The target is structural protein P5 from Bacteria, possibly a single domain of it, and the binder is a nanobody; residues in each are numbered sequentially along the chain shown.

Target sequence: MDRMPRGIRNNNPGNIRHGEDWKGLAEDQPDDAFCTFVDPQYGIRAMGRVLLNYQRRHGINTVEGIVNRWAPPVENDTGAYVAHVAQRLGVNAEEPIVVTEHLEDLVTALIVHENGVNPYDVEVIMEGCQMARV
Starting binder sequence: EVQLVESGGGLVQPGGSLRLSCTTSTSYFGSYLMGWYRQAPGKQRELVASISGDGGTNYADSMKGRFTISRDNARNTVFLEMNNLTTEDTAVYYCNAKLTGRVLFDKEYWGQGTQVTVSS

Backbone model:
């Protein structure tokens, strides 16, 4: 068995980077690259806030656009990532979407790609996403 | 605010080598995409190379094979090894730190630059 994925260990399944004073940040921050949250719902909330912000502030509303910003080629096989997320959402990669209507599915797809697994119950995903909407 | 301090520039003969260093003042160096850019007189600033916190690298096509970017996260330092230099490489070289992608707000910081002059 592989060790627990970094994002799961940090309660930050989207691997959100430092730089913002997020709700639910743990007092200790052991990972130099990525935030650590007290509970996964807060890590999921942060994912949702970032994804909603892509559309609201930058007009980014396609799987291709979202994933290119989320996982740029310098760090990732972005093409494979785009294909994976588009498949899970059941949309074409260049098709415009309304991010808030797809938020749970988008977050889940990103979690699976980042960590190789989604260990969270649907209720945890829904709670984190709803916290991001408000 | 992140401060970036470059060093290692100077005068070198064609075919020579230089190693540039950039040290940063940040608590979370691993979050930053670090990069080297250069600007020759009368030209636009251009990317030379970048390196993610996990070591993923990207090079401008013309730099591949001659230049190597690396980072030492324990020392908050990024390096550029430049080999087989030509007069076309004469420029001010700037260190850059970016916080983008999985953040709410993008942030970008620049060093003051270090001069590299390749002259016979």
């Amino acid at each position: 068995m592989d060790r627990m994925p970094r994002g799961i260990r940090n309660n930050n399944p989207g691997n959100i980077r430092h730089g913002e004073d997020w709700k639910g940040l743990a007092e200790d921050q052991p990972d130099d690259a990525f935030c650590t949250f007290v509970d996964p719902q807060y890590g999921i909330r942060a994912m949702g806030r970032v994804l909603l912000n892509y559309q609201r502030r930058h007009g980014i509303n396609t799987v291709e656009g979202i994933v290119n910003r989320w996982a740029p080629p310098v760090e990732n096989d972005t093409g494979a990532y785009v294909a994976h997320v588009a498949q899970r959402l059941g949309v074409n990669a260049e098709e415009p979407i309304v991010v808030t209507e797809h938020l749970e599915d988008l977050v889940t797809a990103l979690i699976v790609h980042e960590n190789g697994v989604n260990p969270y119950d649907v209720e945890v995903i829904m709670e984190g996403c709803q916290m991001a909407r408000v | 605010e992140v401060q970036l301090v470059e060093s290692g520039g100077g005068l070198v003969q064609p075919g020579g080598s230089l190693r540039l260093s950039c040290t940063t003042s940040t608590s979370y160096f691993g979050s930053y995409l670090m990069g080297w850019y250069r600007q020759a007189p009368g030209k636009q600033r251009e990317l030379v190379a970048s390196i993610s916190g996990d070591g993923g690298t990207n090079y401008a096509d013309s730099m591949k094979g001659r230049f190597t970017i690396s980072r030492d996260n324990a020392r908050n330092t990024v390096f550029l090894e430049m080999n087989n230099l030509t007069t076309e490489d004469t420029a001010v070289y700037y260190c850059n730190a970016k916080l983008t992608g999985r953040v709410l707000f993008d942030k970008e910081y620049w060093g003051q630059g270090t001069q590299v002059t390749v002259s016979s």

Every structure and every effect on binding described here is computed, taken from how a structure prediction model judges the interface, and none has been measured.

Trial 1. Characterise the predicted binding outcome of Ser52 to His together with Arg102 to Tyr, made in the starting design, which is the first parent (the best design so far). Ser52, in the binder's second CDR loop, rests against the target's Glu75. Arg102, in the third CDR loop, does much more: its side chain hydrogen-bonds to the backbone of the target's Gly14 and Trp70, lies against Trp70 and forms a salt bridge with Glu114, while its own backbone pairs with that of Arg17.

Result: Strongly impaired binding, as predicted. The parent stays as it is. The model no longer settles on a placement it trusts, so there are no new contacts to read. A likely reason is that Tyr has no positive charge to offer Glu114, but the two substitutions come together and the loss cannot be assigned to either.

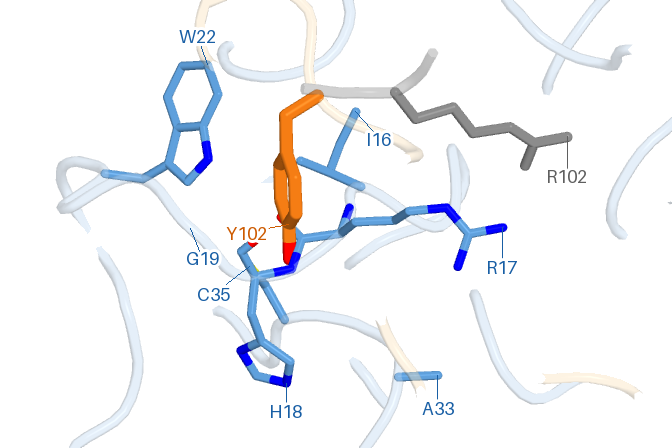
Arg102 to Tyr, laid onto the earlier design's pose, with the old side chain in gray, the new one in orange and target residues including Arg17, His18 and Trp22 in blue. Only one of the repeated predictions is pictured each time, with dashes for its possible hydrogen bonds; the discussion ignores those that don't recur across predictions.

Trial 2. True or false: with Ser50 to Ile and Thr57 to Ser, the binder is predicted to bind the target less well than the parent. Both residues belong to the second CDR loop, and both sit near the target's Val74 with only marginal contact.

Result: False; it is predicted to bind better. Both substitutions are carried forward into a new parent. Ile50 now lies firmly against Val74, while Ser57 stays at its margin. The binder's Leu33 gives up its own contact with Val74. The gain probably reflects a larger nonpolar side chain meeting a nonpolar target residue, although the pair is not separated here.

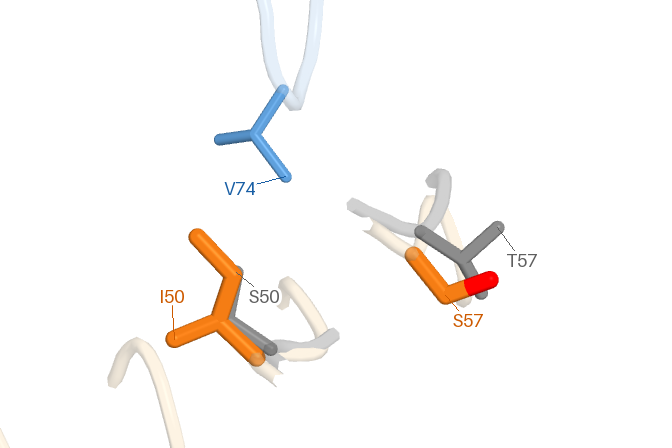
Ser50 to Ile and Thr57 to Ser, shown beside the target's Val74.

Trial 3. If Tyr28 to Ile were the only difference from the parent, would predicted binding remain the same? Tyr28, in the first CDR loop, lies over the target's His18 and Gln29.

Result: Yes, it is expected to remain about the same, and the parent is kept. Ile28 still covers His18 but leaves Gln29. Nearby, Gly30 loses a backbone hydrogen bond to Asp32, Ser31 loses its bond to the backbone of Ala33 but gains contact with Arg17, and Leu99 moves off Arg17. It seems that the contact with His18 can be made by a nonpolar side chain without an aromatic ring.

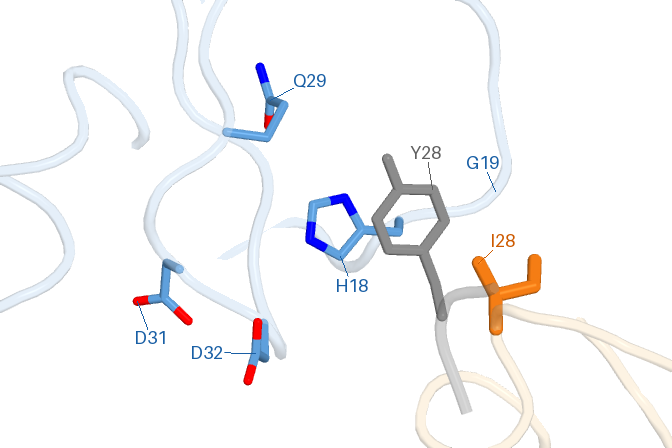
Tyr28 to Ile, with the target's His18, Gly19, Gln29, Asp31 and Asp32.

Trial 4. Characterise the predicted binding outcome of Thr100 to Gln. Thr100, in the third CDR loop, has only slight contact with two target residues, Arg17 and Arg69.

Result: Essentially unchanged binding, as modelled; the parent stays. Gln100 finds no lasting partner on the target, and the binder's Phe105 loses its contact with Glu20. Since Thr100 contributes little to begin with, there is probably little to lose by replacing it.

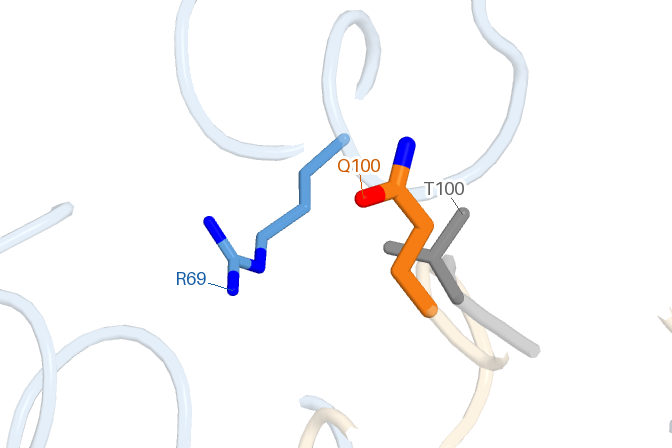
Thr100 to Gln, near the target's Arg69.

Trial 5. True or false: with Phe29 to Trp and Val103 to Ala, the binder is no longer predicted to bind the target as well as the parent. Phe29, in the first CDR loop, only grazes the target's Asp32. Val103, in the third, lies against Arg17.

Result: True; it is predicted to bind far less well, and the parent is unchanged. Trp29 has no steady contact, and Ala103 makes only slight ones with Glu20, Val50 and Asn53. Phe105 exchanges its side-chain contact with Glu20 for a backbone hydrogen bond to the same residue. Ala's smaller nonpolar side chain may leave Arg17 less well covered, but the substitution of Phe29 could also be responsible.

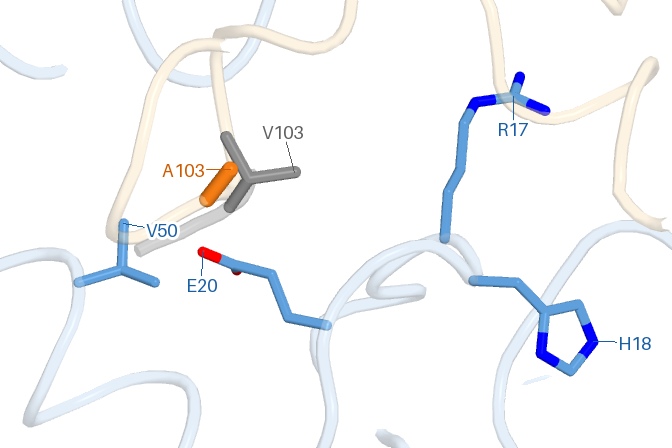
Val103 to Ala, with the target's Arg17, His18, Glu20 and Val50.

Trial 6. If Ser31 to Trp and Leu99 to Gln were the only differences from the parent, would predicted binding remain the same? Ser31, in the first CDR loop, uses its side chain to hydrogen-bond to the backbone of the target's His18 and Ala33. Leu99, in the third, covers Arg17.

Result: No, it is expected to decrease sharply, so the parent remains. Trp31 spreads over Arg17, His18 and Gly19 and keeps the bond to the backbone of His18, but Gln99 has no steady contact. Arg102 also loses contact with Ile16. Replacing nonpolar Leu with polar Gln may be part of the problem; the pair leaves that open.

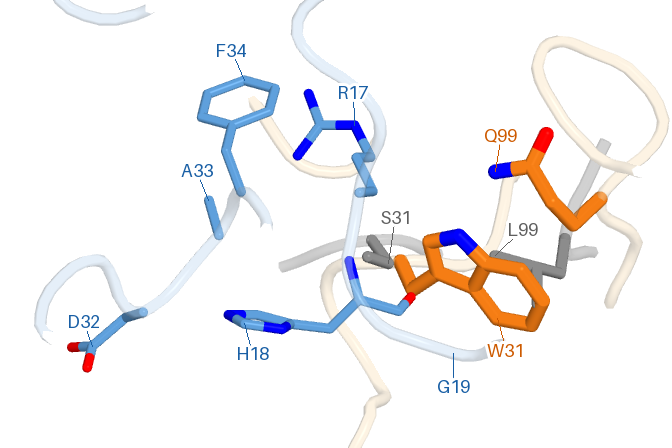
Ser31 to Trp and Leu99 to Gln, with target residues including Arg17, His18, Gly19 and Ala33.

Trial 7. Characterise the predicted binding outcome of Ser31 to Asn, made alone. In the parent, Ser31 has the same two side-chain hydrogen bonds, to the backbone of the target's His18 and Ala33.

Result: Strongly impaired binding, according to the model; the parent stays. Asn31 keeps the bond to His18, loses the one to Ala33 and gains contact with Arg17. Leu99 loses its hold on Arg17. These changes don't explain the fall, because trial 3 shows the same losses at Ala33 and Arg17 without a penalty. Asn is larger than Ser, and the position may simply have little tolerance for size.

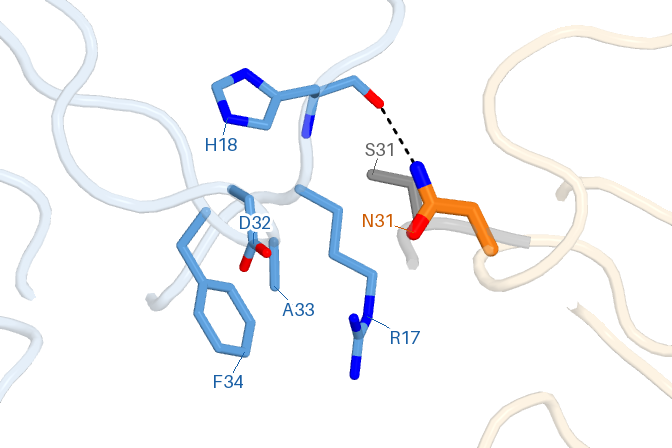
Ser31 to Asn, with the target's Arg17, His18, Asp32, Ala33 and Phe34.

Trial 8. True or false: with Tyr28 to Asn, the binder is no longer predicted to bind the target as well as the parent. As before, Tyr28 lies over the target's His18 and Gln29.

Result: False; it is predicted to bind about as well, and the parent is kept. Asn28 sits against His18 and Gly19, and its side chain hydrogen-bonds to the backbone of His18. The binder's Asp54 also gains a salt bridge with Arg17. A new polar contact may make up for the lost ring.

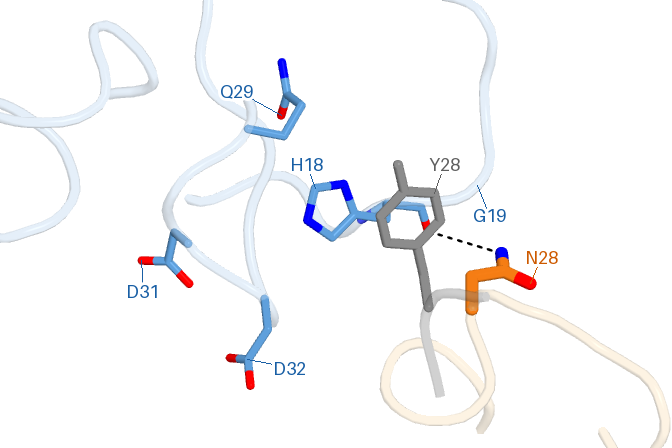
Tyr28 to Asn, with the target's His18, Gly19, Gln29, Asp31 and Asp32.

Trial 9. If Leu99 to Phe were the only difference from the parent, would predicted binding remain the same? Leu99, in the third CDR loop, rests on the target's Arg17.

Result: No, it is expected to increase. Phe99 is carried forward, and this design becomes the parent. Phe99 covers Gly19 and Glu20 instead of Arg17, which Ser31 now touches. Tyr28 shifts from Gln29 to Gly19, and Leu104 gains a backbone hydrogen bond to Glu20. The larger aromatic side chain probably covers more of this surface.

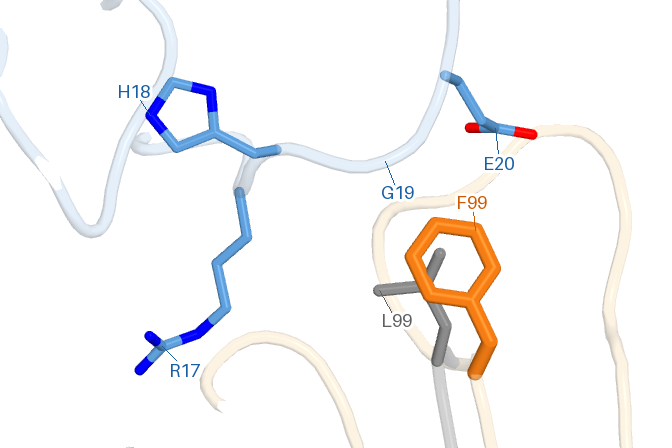
Leu99 to Phe, with the target's Arg17, His18, Gly19 and Glu20.

Trial 10. Characterise the predicted binding outcome of Gly101 to Arg with Asp106 to Asn. Both are in the third CDR loop. Gly101 makes a backbone hydrogen bond to the target's Tyr54, and Asp106 forms a salt bridge with Arg69.

Result: Strongly impaired binding, as computed; the parent stays. Arg101 loses the bond to Tyr54, lies against Pro72 and Glu75 and forms a salt bridge with Glu75, but its positive charge also comes close to that of Arg17. Asn106 keeps only an uncharged hydrogen bond to Arg69. Poorer charge matching is a plausible cause, though neither substitution is tested alone.

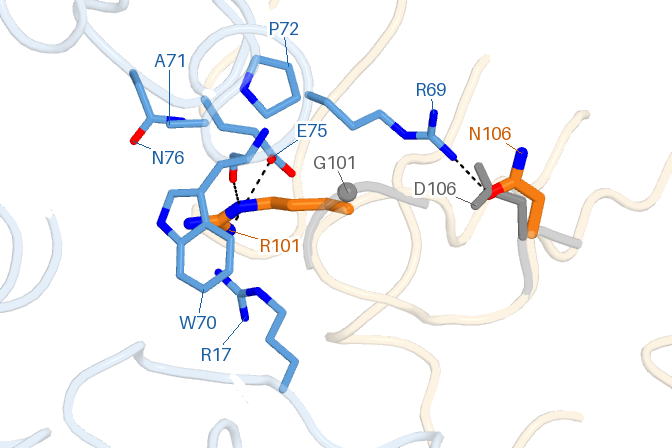
Gly101 to Arg and Asp106 to Asn, with target residues including Arg17, Arg69, Pro72 and Glu75.

Trial 11. True or false: with Asn58 to Phe, the binder is no longer predicted to bind the target as well as the parent. Asn58, in the second CDR loop, lies against the target's Val74.

Result: False; it is predicted to bind about equally well, and the parent remains. Phe58 has only a marginal contact with Val74. Extra nonpolar bulk apparently helps only where it actually meets the target.

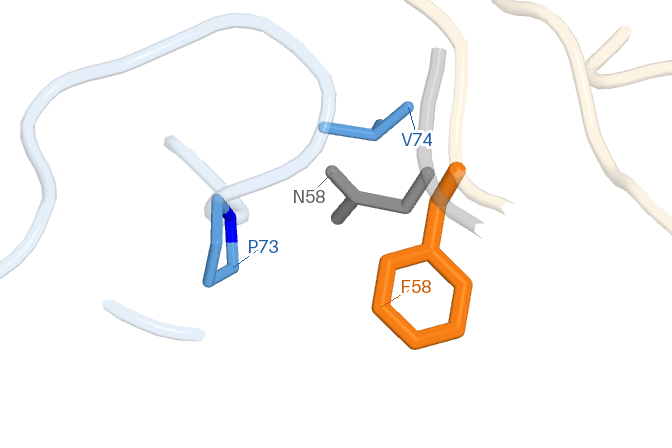
Asn58 to Phe, with the target's Pro73 and Val74.

Trial 12. If Arg102 to Ile were the only difference from the parent, would predicted binding remain the same? Arg102 still has its side-chain hydrogen bonds to the backbone of the target's Gly14 and Trp70, its contact with Trp70 and its salt bridge with Glu114.

Result: No, it is expected to decrease greatly; the parent is kept. The model places the binder differently, with Ile102 against Glu104, Asp105 and Met126. Ile can neither carry the charge nor form the side-chain hydrogen bonds of Arg, which likely removes much of what favors the original site.

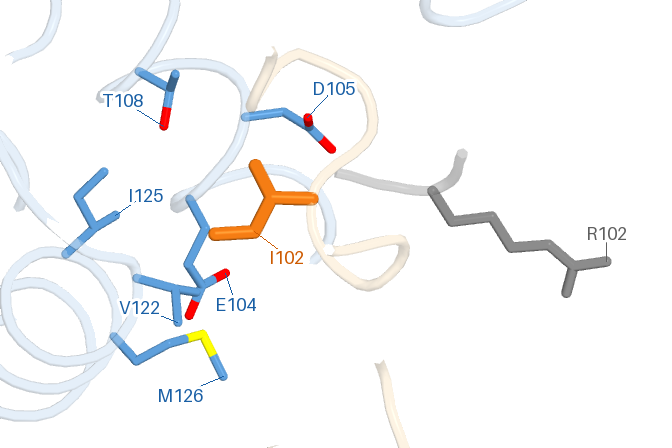
Arg102 to Ile, with the old binder laid onto the new pose and target residues including Glu104, Asp105 and Met126.

Trial 13. Characterise the predicted binding outcome of Phe105 to Tyr. Phe105, in the third CDR loop, lies against the target's Arg57 and makes a backbone hydrogen bond to Glu20.

Result: Essentially unchanged binding, by prediction, so the parent stays. Tyr105 keeps both contacts, while Asn58 lets go of Val74. Both side chains are aromatic, and the added hydroxyl seems neither to help nor to hurt.

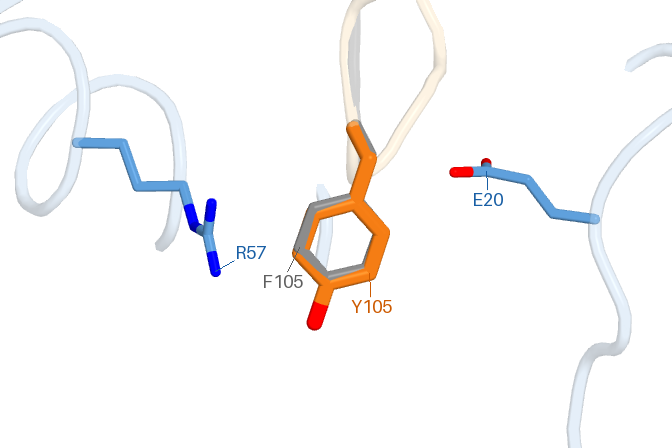
Phe105 to Tyr, with the target's Glu20 and Arg57.

Trial 14. True or false: with Tyr28 to Asn and Arg102 to Met, the binder is no longer predicted to bind the target as well as the parent. Tyr28 now covers the target's His18 and Gly19; Arg102 keeps its links to Gly14, Trp70 and Glu114.

Result: True; it is predicted to bind far less well, and the parent stands. The model gives no placement reliable enough to interpret. Asn28 alone is tolerated in an earlier parent, so suspicion falls on Met102, which is uncharged, but the pair doesn't prove it.

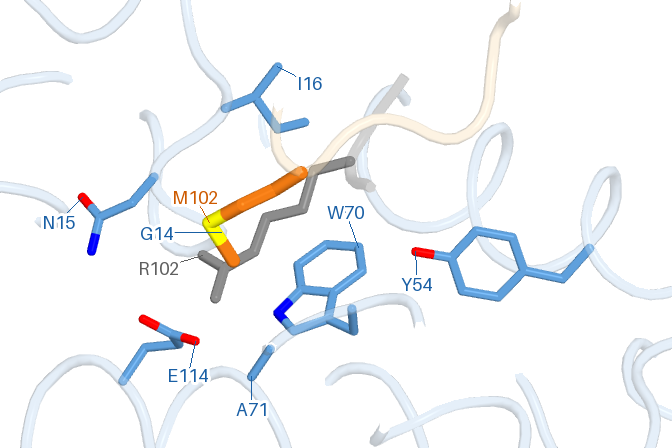
Arg102 to Met, with target residues including Gly14, Trp70 and Glu114.

Trial 15. If Leu104 to Ala were the only difference from the parent, would predicted binding remain the same? Leu104, in the third CDR loop, lies against the target's Trp22 and Arg49 and makes a backbone hydrogen bond to Glu20.

Result: No, it is expected to decrease greatly; the parent is unchanged. Ala104 keeps Trp22 and the bond to Glu20, and even adds a backbone hydrogen bond to Asn53, but loses Arg49. The shorter side chain probably buries less nonpolar surface.

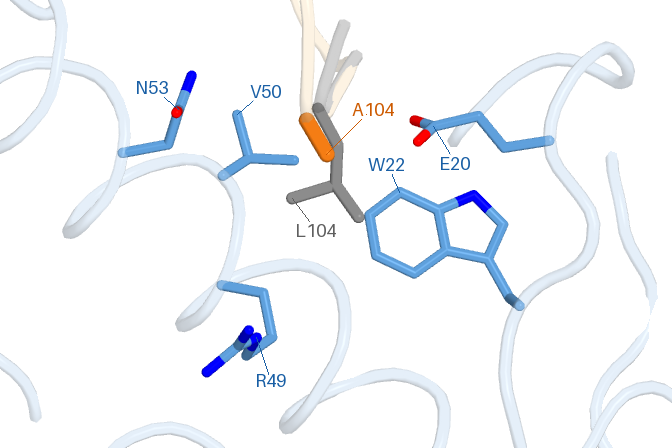
Leu104 to Ala, with the target's Glu20, Trp22, Arg49, Val50 and Asn53.

Trial 16. Characterise the predicted binding outcome of Ser57 to Tyr. Ser57, in the second CDR loop, is at the margin of the target's Val74.

Result: About the same binding, as modelled, and the parent is kept. Tyr57 remains at that margin, and Asn58 loses its contact with Val74. The larger aromatic side chain finds no substantial new surface, which fits the lack of gain.

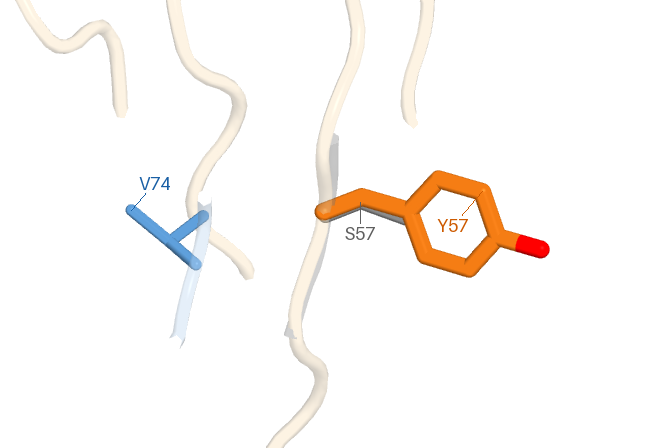
Ser57 to Tyr, beside the target's Val74.

Trial 17. True or false: with Tyr28 to Leu, the binder is no longer predicted to bind the target as well as the parent. Tyr28 lies over the target's His18 and Gly19.

Result: False; it is predicted to bind about as well, and the parent stays. Leu28 covers the same two residues, so a nonpolar side chain seems to serve here without a ring.

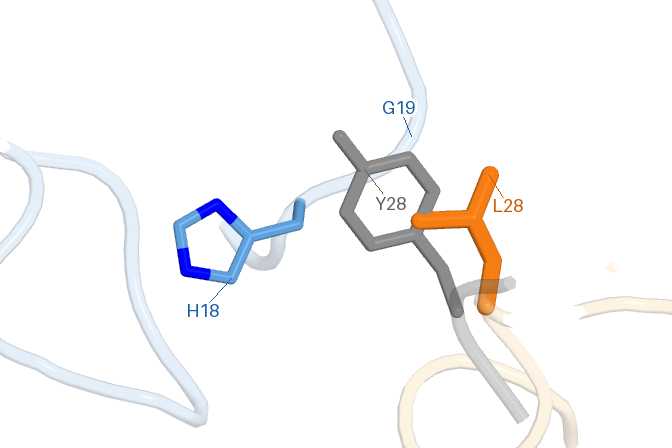
Tyr28 to Leu, with the target's His18 and Gly19.

The best design overall is therefore the one from trial 9, carrying Ser50 to Ile, Thr57 to Ser and Leu99 to Phe. Its predicted improvement over the starting design is large.

Final binder sequence: EVQLVESGGGLVQPGGSLRLSCTTSTSYFGSYLMGWYRQAPGKQRELVAIISGDGGSNYADSMKGRFTISRDNARNTVFLEMNNLTTEDTAVYYCNAKFTGRVLFDKEYWGQGTQVTVSS

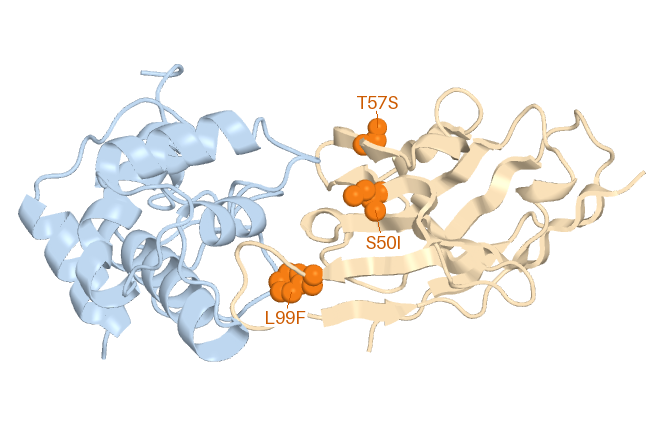
The whole final complex, with the target in pale blue, the binder in pale orange and the side chains that differ from the start as orange spheres.

What the predictions favor at this site is a third CDR loop with a few demanding positions. Position 102 wants Arg, whose charge and hydrogen bonds answer the target's Glu114, Gly14 and Trp70. Ile alone is costly there, and the designs with Tyr or Met, each paired with another substitution, also fare badly. Position 104 wants a nonpolar side chain larger than Ala, to cover Trp22 and Arg49. Position 99 favors a broad aromatic side chain over Gly19 and Glu20; polar Gln is doubtful, having been tried only alongside Trp31.

In the second loop, Ile50 against Val74 accompanies a gain, though it arrives together with Ser57. In the first loop, position 31 is best left as small Ser: Asn alone is harmful for reasons the contacts don't reveal, and Trp appears only in a poor pair. Keeping Val103, Gly101 and Asp106 is the cautious choice, since each is replaced only within a pair that does badly.

Other positions are forgiving. Position 28 accepts Ile, Asn or Leu, and the single substitutions tried at 57, 58, 100 and 105 change little. The main things to avoid are losing the positive charge at 102, trimming the side chain at 104 and enlarging the one at 31. Adding positive charge near the target's Arg17 also looks risky, on less certain evidence.